Reshaping a minibinder against a GntR family regulator

One arginine stood out on the target, a GntR family transcriptional regulator from Bacillales. It sat in a loop and met both interface helices of an 83-residue minibinder, offering a positive charge to one and a packing surface to the other. Every structure and binding effect described here was predicted by a computer model, and none was measured in a laboratory.

The target sequence was: MNVKQSNLRSVRDQIYYFLMEDIMKFRLVPGTHISEKEISERYEVSRTPVREAFLQLSKEGLLEIYPQKGTRVSLIDLNLVEEARFMRENLEKAVAELACEEFSDEAMLELERNLKMQEMSIEQKNYESLFDLDEAFHKTIFEGCRKSNIWSVIQQMNVPFRRIRFLRLAADFNWNTIYQQHAAIAEAIKSKQPTEARRIAEEHLKLVIVDKEMLIEEFPGYFKK

The starting binder, our first working design, was: MRREKRRELEEEYEKFKEEAQKYFKKAEQEVEKIYKEAMEKAGKGKRKEVLFLYFQIADEISAVFSRPMIRAFMLYEELLKKL

The two are predicted to dock like this:
């Protein structure tokens, strides 16, 4: 879900954007109860565009609407995290391998720029920037291989995976390790080492398994079994 | 003349949006720095509590910026209709 504020054309789209950002960045944590009335009052808008935004967020798995019981920010579904991880691991290692043979010079420069910005964000302890740069890094690899449509399909299942990655960054788990793996993938692509690019990408996506277990132990109330 | 007025209104709205987003990002960065310093000083049993407080503060900051952004968009749309 990569919605830019510049593409918002209605009050509903504005409300959707801000709620989506608040949920994704744990400003509204998993399990929080919210209501159309509370959000209408928060933004000083009528309830109709709020209800429409709630419905869209529910369709995307970020809200759970219970008739007559209220609305809750969705818990992170561990089964969906693993499905997304499995999909991303297998597609990303294949695309990383392909990138060693079919990668545009423009995409390579963008990866290098992205890595420099990641390094600066780590030095500045700016985890929201790191979260955005992480997604952009992987997106650039797909784009550089002319696989942008595959990346778009990935995004349809990616919400639970992105939520756990944001929590990991905010909890300060393995920042340097993730950055080093990104840098190693980019280097393998630049050096045209397809076996190494595939191996590192696989290792990178499997790291989420370890991070997931630590986060569940520390924040058990954020996760759905 | 009406077209010129519409372009001027759009430019002013976009300028406001861009400036507000800069201030919002700056406020977020300052709170993140304070949060990370607190996290480094926290013992293991306090890290979850510090992170939760950070999320609450981030939510309050988001609300401070989100409401005027939505109100500005509504005003912009209303003014466009009067042109």

The first step changed binder glutamate 28 to methionine in helix 1 and phenylalanine 55 to tryptophan in helix 2, and predicted affinity rose. Glu28 had formed a salt bridge with that target arginine, Arg27, but also lay near the like-charged target Glu128. Methionine gave up both attraction and repulsion, and only grazed Glu128. The larger ring at 55 kept target Phe26, Val29 and Leu167 and traded Ala170 for Tyr222, while binder Phe52 settled against target Val29. Neither replacement could be credited alone, and both entered the working design.

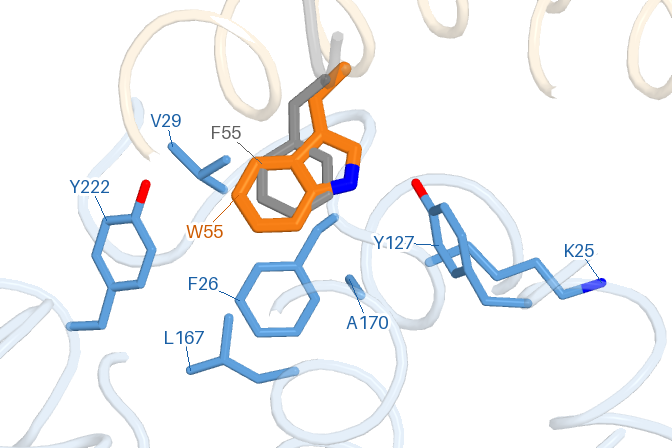
Binder phenylalanine 55 to tryptophan, with the old side chain gray, the new one orange, and target residues including Phe26, Val29, Leu167 and Tyr222 blue. Here and below, any dashes link polar atoms that lie close in one sampled model; a bond that most other predictions lack is treated as absent in the text.

The second step, phenylalanine 73 to leucine in helix 2, left predicted affinity about level. The ring had rested against target Arg9, Ser10, Val11 and Gln14, and leucine reached all but Arg9. A smaller hydrophobic group apparently served about as well, but the working design kept phenylalanine.

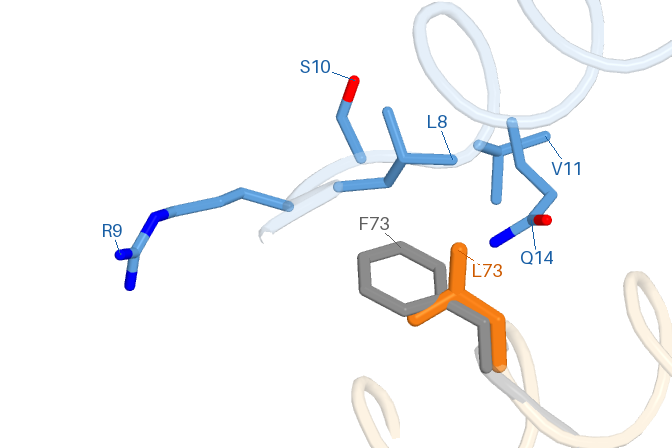
Binder phenylalanine 73 to leucine, beside target Arg9, Ser10, Val11 and Gln14.

Next came glutamate 40 to alanine in helix 1, which scored below the working design and was dropped. Glutamate had paired with target Lys125, whereas alanine found no lasting partner. Losing that salt bridge was a plausible cause, although binder Phe52 and Met74 also lost packing. A new bridge from binder Arg47 to target Glu218 did not make up the difference.

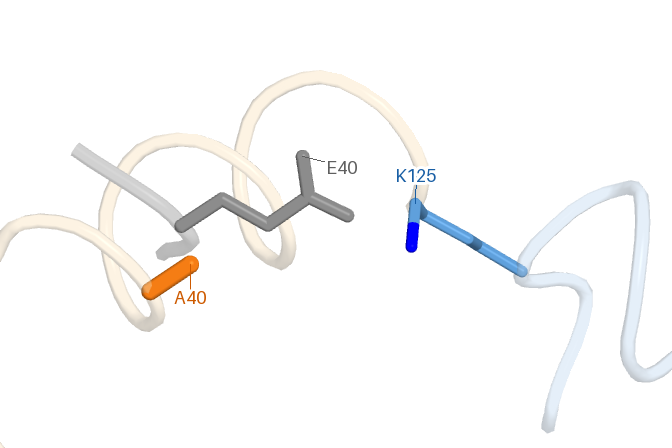
Binder glutamate 40 to alanine, beside target Lys125.

Step four changed tryptophan 55 to tyrosine, and predicted binding was far weaker. Tryptophan had nestled among target Phe26, Val29, Leu167 and Tyr222, but the variant could not be placed reliably on the target. Size alone seemed a poor explanation, since the starting design had managed with phenylalanine. Perhaps tyrosine's hydroxyl was ill suited to this largely hydrophobic patch. Tryptophan stayed.

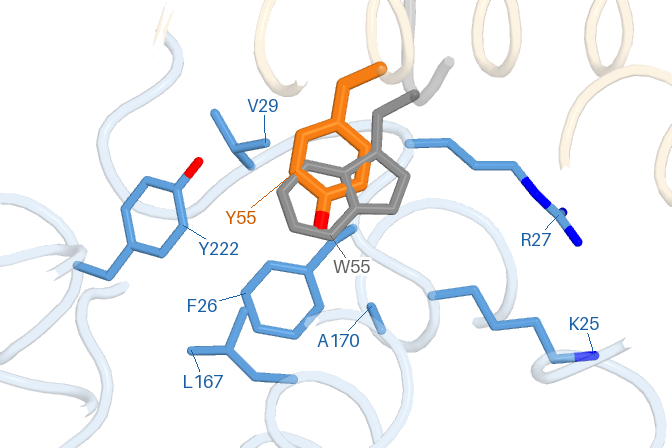
Binder tryptophan 55 to tyrosine, among target Phe26, Val29, Leu167 and Tyr222.

Step five combined tryptophan 55 to leucine with arginine 67 to lysine, both in helix 2, and was far inferior by the score. Binder Arg67 had formed a salt bridge with target Glu44, leaned on Tyr43 and hydrogen bonded to the backbone of Arg42. Lysine keeps the charge but has fewer ways to donate hydrogen bonds, and leucine offers much less surface than tryptophan. Either loss might have mattered, but no trustworthy pose emerged, and both replacements were discarded.

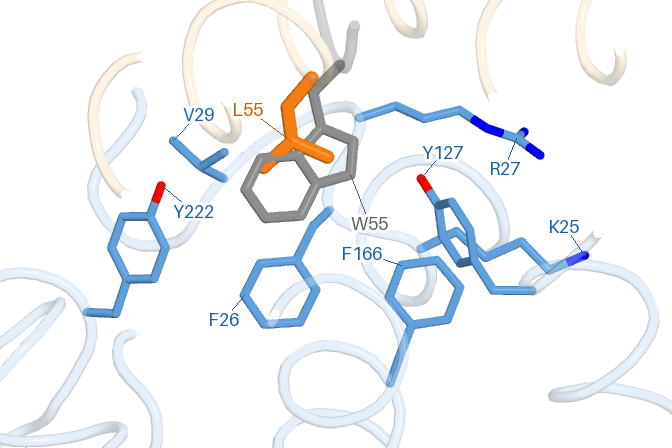
Binder tryptophan 55 to leucine, with target Phe26, Val29, Phe166 and Tyr222.

In step six, alanine 63 to glutamine came with isoleucine 70 to tyrosine, and predicted affinity fell sharply. Along helix 2, Ala63 had touched target Arg42, and Ile70 had fitted against target Phe18 and Tyr43. The bulkier, more polar side chains may have crowded this face, though the variant's placement was too uncertain to tell. Neither was kept.

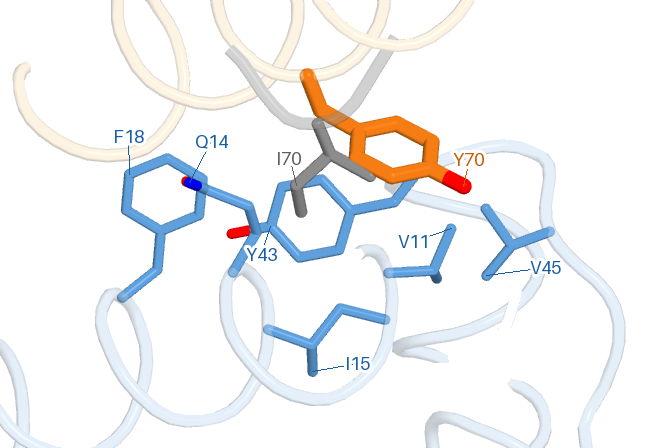
Binder isoleucine 70 to tyrosine, near target Ile15, Phe18 and Tyr43.

Step seven paired arginine 47 to lysine with tryptophan 55 to tyrosine and scored far below the working design, which stayed as it was. Binder Arg47, in helix 2, had only brushed target Asp172. There was no dependable complex to inspect, but tyrosine at 55 had already caused a large fall alone and probably sufficed here.

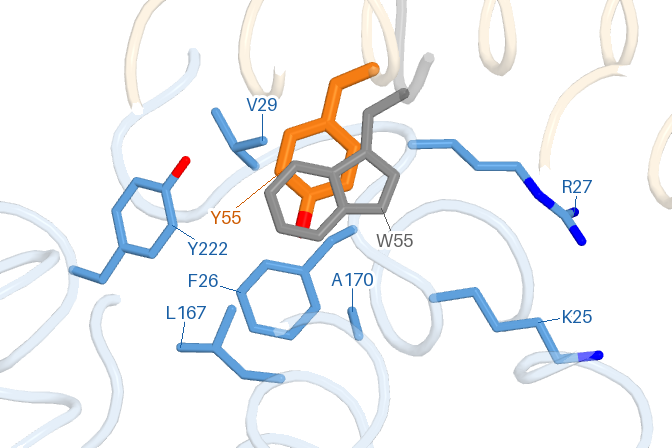
Binder tryptophan 55 to tyrosine, with target Phe26, Arg27, Val29 and Leu167.

Step eight, aspartate 59 to leucine in helix 2, was predicted to stabilize the complex. Aspartate had made a salt bridge with target Arg42 while sitting close to the negative target Asp22. Leucine surrendered the bridge and lay against target Asp22, Arg27 and Leu28, and binder Trp55 gained a hydrogen bond to target Tyr127. Relief from repulsion and broader packing seemingly outweighed the lost ion pair, a reminder to judge a charge by all its neighbours. Leu59 joined the working design.

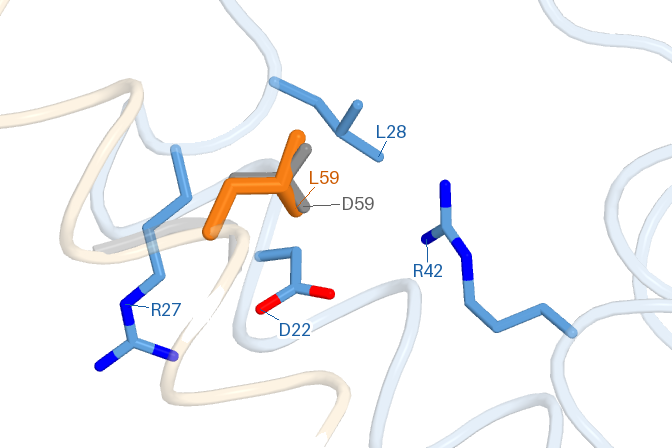
Binder aspartate 59 to leucine, among target Asp22, Arg27, Leu28 and Arg42.

Step nine took lysine 17 to leucine and phenylalanine 73 to tyrosine, with little change in predicted binding. In helix 1, Lys17 had scarcely reached target Gln5, while leucine met Ser6. Tyrosine preserved the old ring's contacts and added hydrogen bonds to the target backbone at Arg9 and Ser10, but binder Met74 lost target Val11. The new bonds may merely have replaced bonds to water. The pair was set aside.

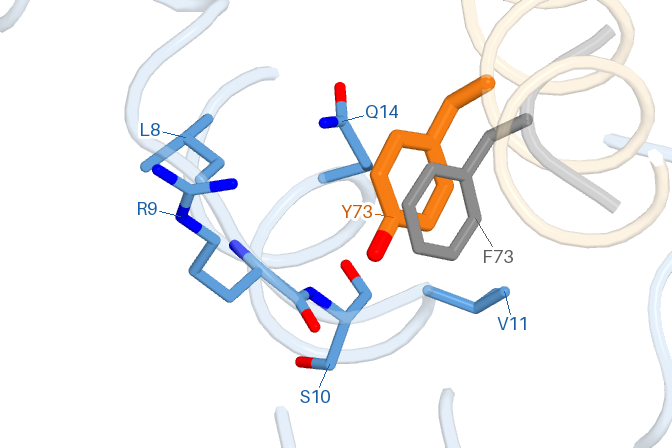
Binder phenylalanine 73 to tyrosine, beside target Arg9, Ser10, Val11 and Gln14.

Step ten, tyrosine 35 to proline in helix 1, was predicted to destabilize the complex greatly. Tyrosine had lain against target Tyr127 and Phe173 and hydrogen bonded to the backbone of Ala170. Proline lacks both the aromatic ring and the backbone hydrogen that a helix relies on, so it may have cost contacts and shape together. The variant had no convincing position on the target and was rejected.

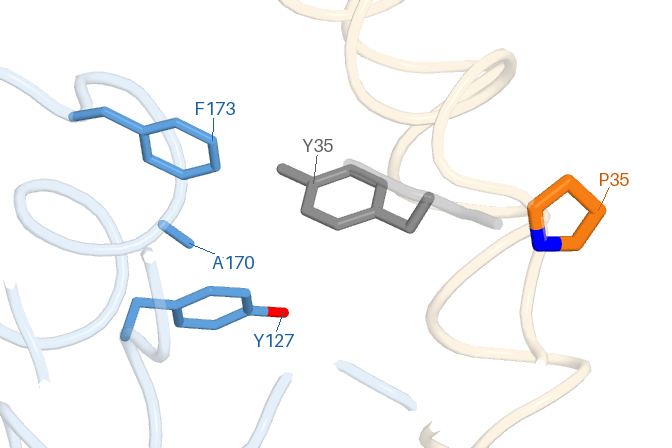
Binder tyrosine 35 to proline, laid onto the earlier design's pose beside target Tyr127, Ala170 and Phe173.

With arginine 47 to leucine and isoleucine 70 to serine, step eleven scored far below the working design. By then Arg47 was hydrogen bonded to the backbone of target Ala171, which leucine's side chain could not do. Small, polar serine was also unlikely to cover target Phe18 and Tyr43 as isoleucine had. The predicted arrangement was unreliable, the two effects could not be separated, and neither replacement went forward.

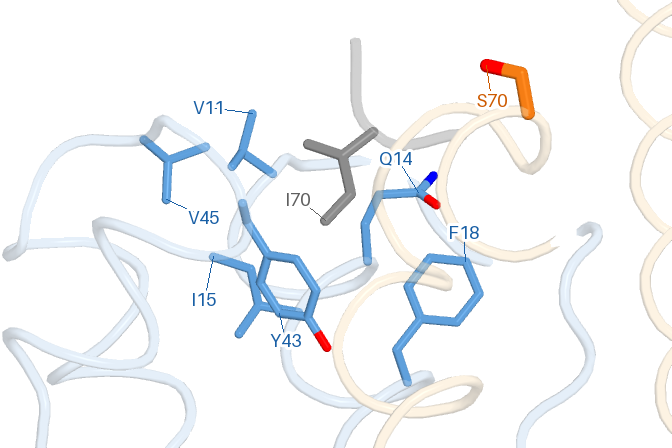
Binder isoleucine 70 to serine, laid onto the earlier design's pose near target Ile15, Phe18 and Tyr43.

Step twelve changed alanine 58 to glutamine in helix 2, and predicted binding was stronger. Alanine had simply touched target Arg27. Glutamine kept that contact and reached target Glu128 with a hydrogen bond, suggesting that a long, neutral, polar side chain suited this spot between opposite charges. Elsewhere, binder Arg71 gained packing against target Glu44, and binder Tyr35 lost its bond to target Ala170. Gln58 was carried forward.

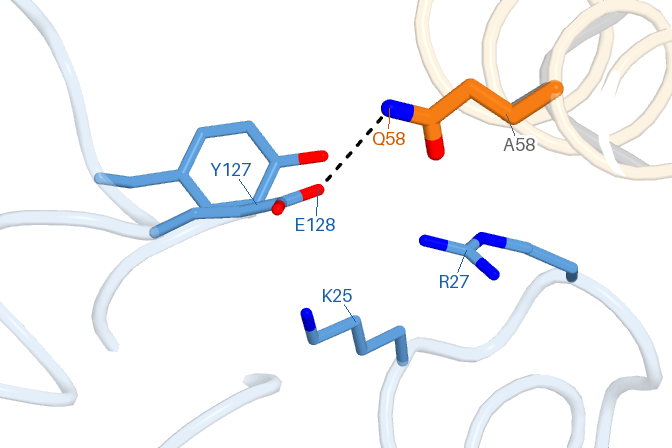
Binder alanine 58 to glutamine, with target Arg27, Tyr127 and Glu128.

Step thirteen, serine 66 to glutamate with arginine 71 to glutamine in helix 2, scored about level with the working design. Glutamate kept serine's contacts with target Phe18 and Tyr43 and hydrogen bonded to the latter, but brought negative charge near target Asp22. At 71, arginine had bonded to the backbone of target Glu44, and glutamine bonded to that of Tyr43 as well. Neither was adopted.

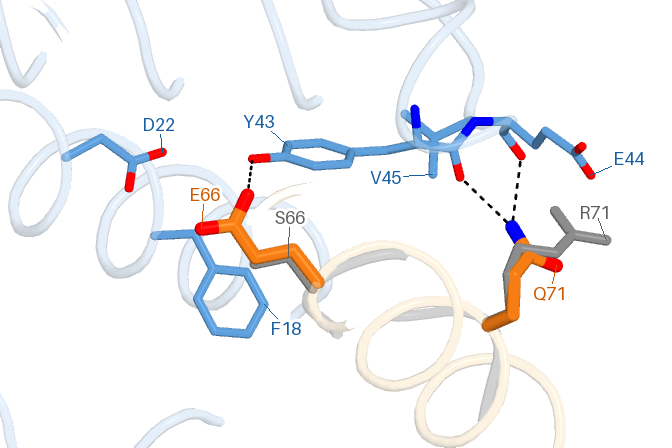
Binder serine 66 to glutamate and arginine 71 to glutamine, near target Phe18, Asp22, Tyr43 and Glu44.

Step fourteen made the replacement of serine 66 to glutamate alone, and predicted affinity hardly moved. The same bond to target Tyr43 appeared, along with the same approach to Asp22. Attraction and repulsion may have cancelled, and serine remained.

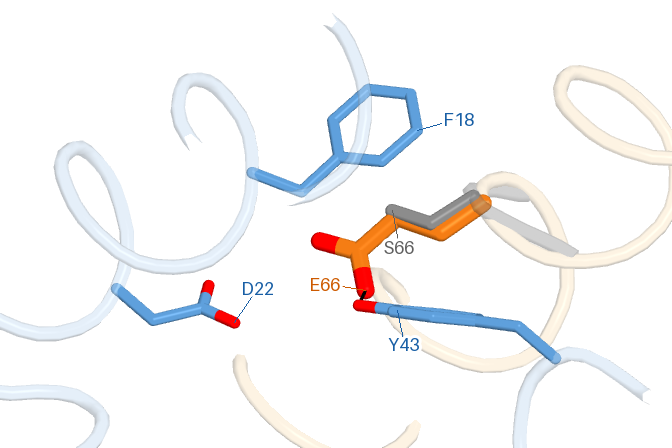
Binder serine 66 to glutamate, beside target Phe18, Asp22 and Tyr43.

Step fifteen joined alanine 63 to isoleucine with serine 66 to glutamate and was neither superior nor inferior by the score. Isoleucine pressed against target Arg42, which alanine now only skimmed, and glutamate behaved as before. The extra packing appeared to add little, so the working design was unchanged.

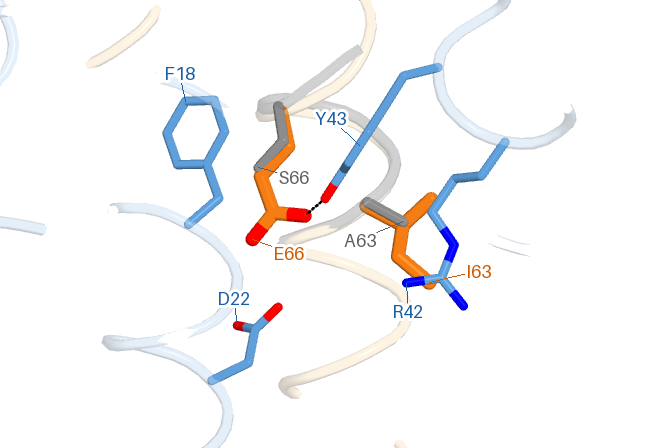
Binder serine 66 to glutamate and alanine 63 to isoleucine, with target Phe18, Asp22, Arg42 and Tyr43.

Step sixteen changed phenylalanine 65 to tyrosine in helix 2, and predicted binding was much the same. Phenylalanine had made no consistent contact, whereas tyrosine reached target Phe18, and binder Ser66 gained a hydrogen bond to target Tyr43. However, binder Gln21 lost its bond to target Gln5, and binder Arg67 its packing against target Glu44, possibly offsetting the gains. The replacement was not retained.

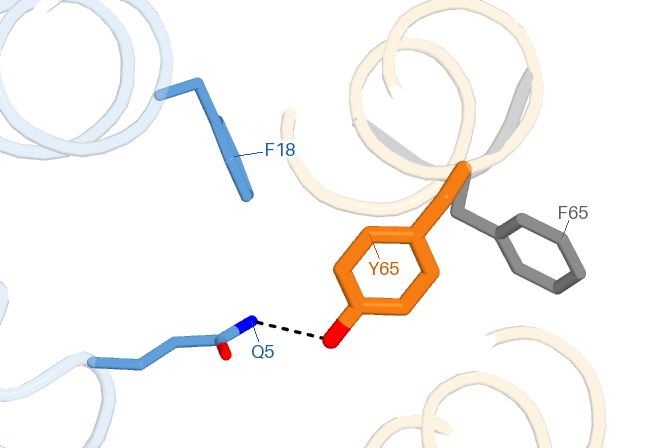
Binder phenylalanine 65 to tyrosine, near target Gln5 and Phe18.

The best design overall carried glutamate 28 to methionine, phenylalanine 55 to tryptophan, alanine 58 to glutamine and aspartate 59 to leucine. It scored far above the start, and its interface was predicted with confidence.

Its sequence was: MRREKRRELEEEYEKFKEEAQKYFKKAMQEVEKIYKEAMEKAGKGKRKEVLFLYWQIQLEISAVFSRPMIRAFMLYEELLKKL

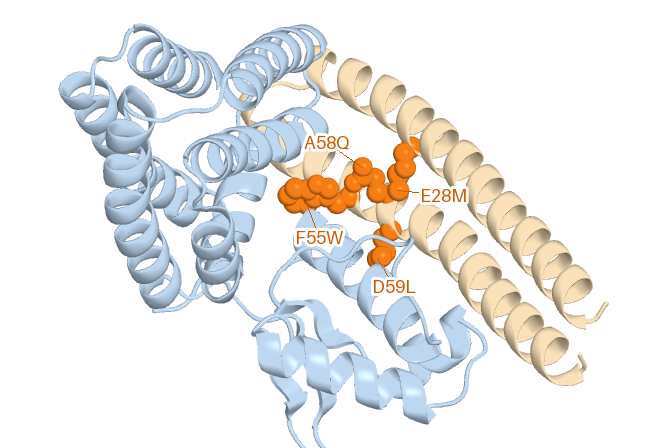
The whole final complex, with the target pale blue, the binder pale orange, and the side chains that differ from the start as orange spheres.

So what did this target want from a binder? The predictions favored an interface carried mainly by helix 2, with tryptophan at 55 against target Phe26, Val29 and Leu167. Around target Arg27 they favored neutral side chains: leucine at 59 beside target Asp22, and glutamine at 58 reaching target Glu128. Farther along, the best design retained hydrophobic Ile70 against target Phe18 and Tyr43, and positive Arg67 against target Glu44, although neither was varied alone. On helix 1, the predictions preferred tyrosine to proline at 35, and glutamate to alanine at 40, even though Glu40's salt bridge was not among the final contacts.

The predictions argued against tyrosine at 55, an acid at 59 and proline within helix 1. Less certainly, because they came in pairs, they also disfavored leucine at 55 and tyrosine or serine at 70. Binder positions 65, 66 and 73 tolerated the replacements tried, but extra hydrogen bonds or packing there brought no clear rise in predicted affinity.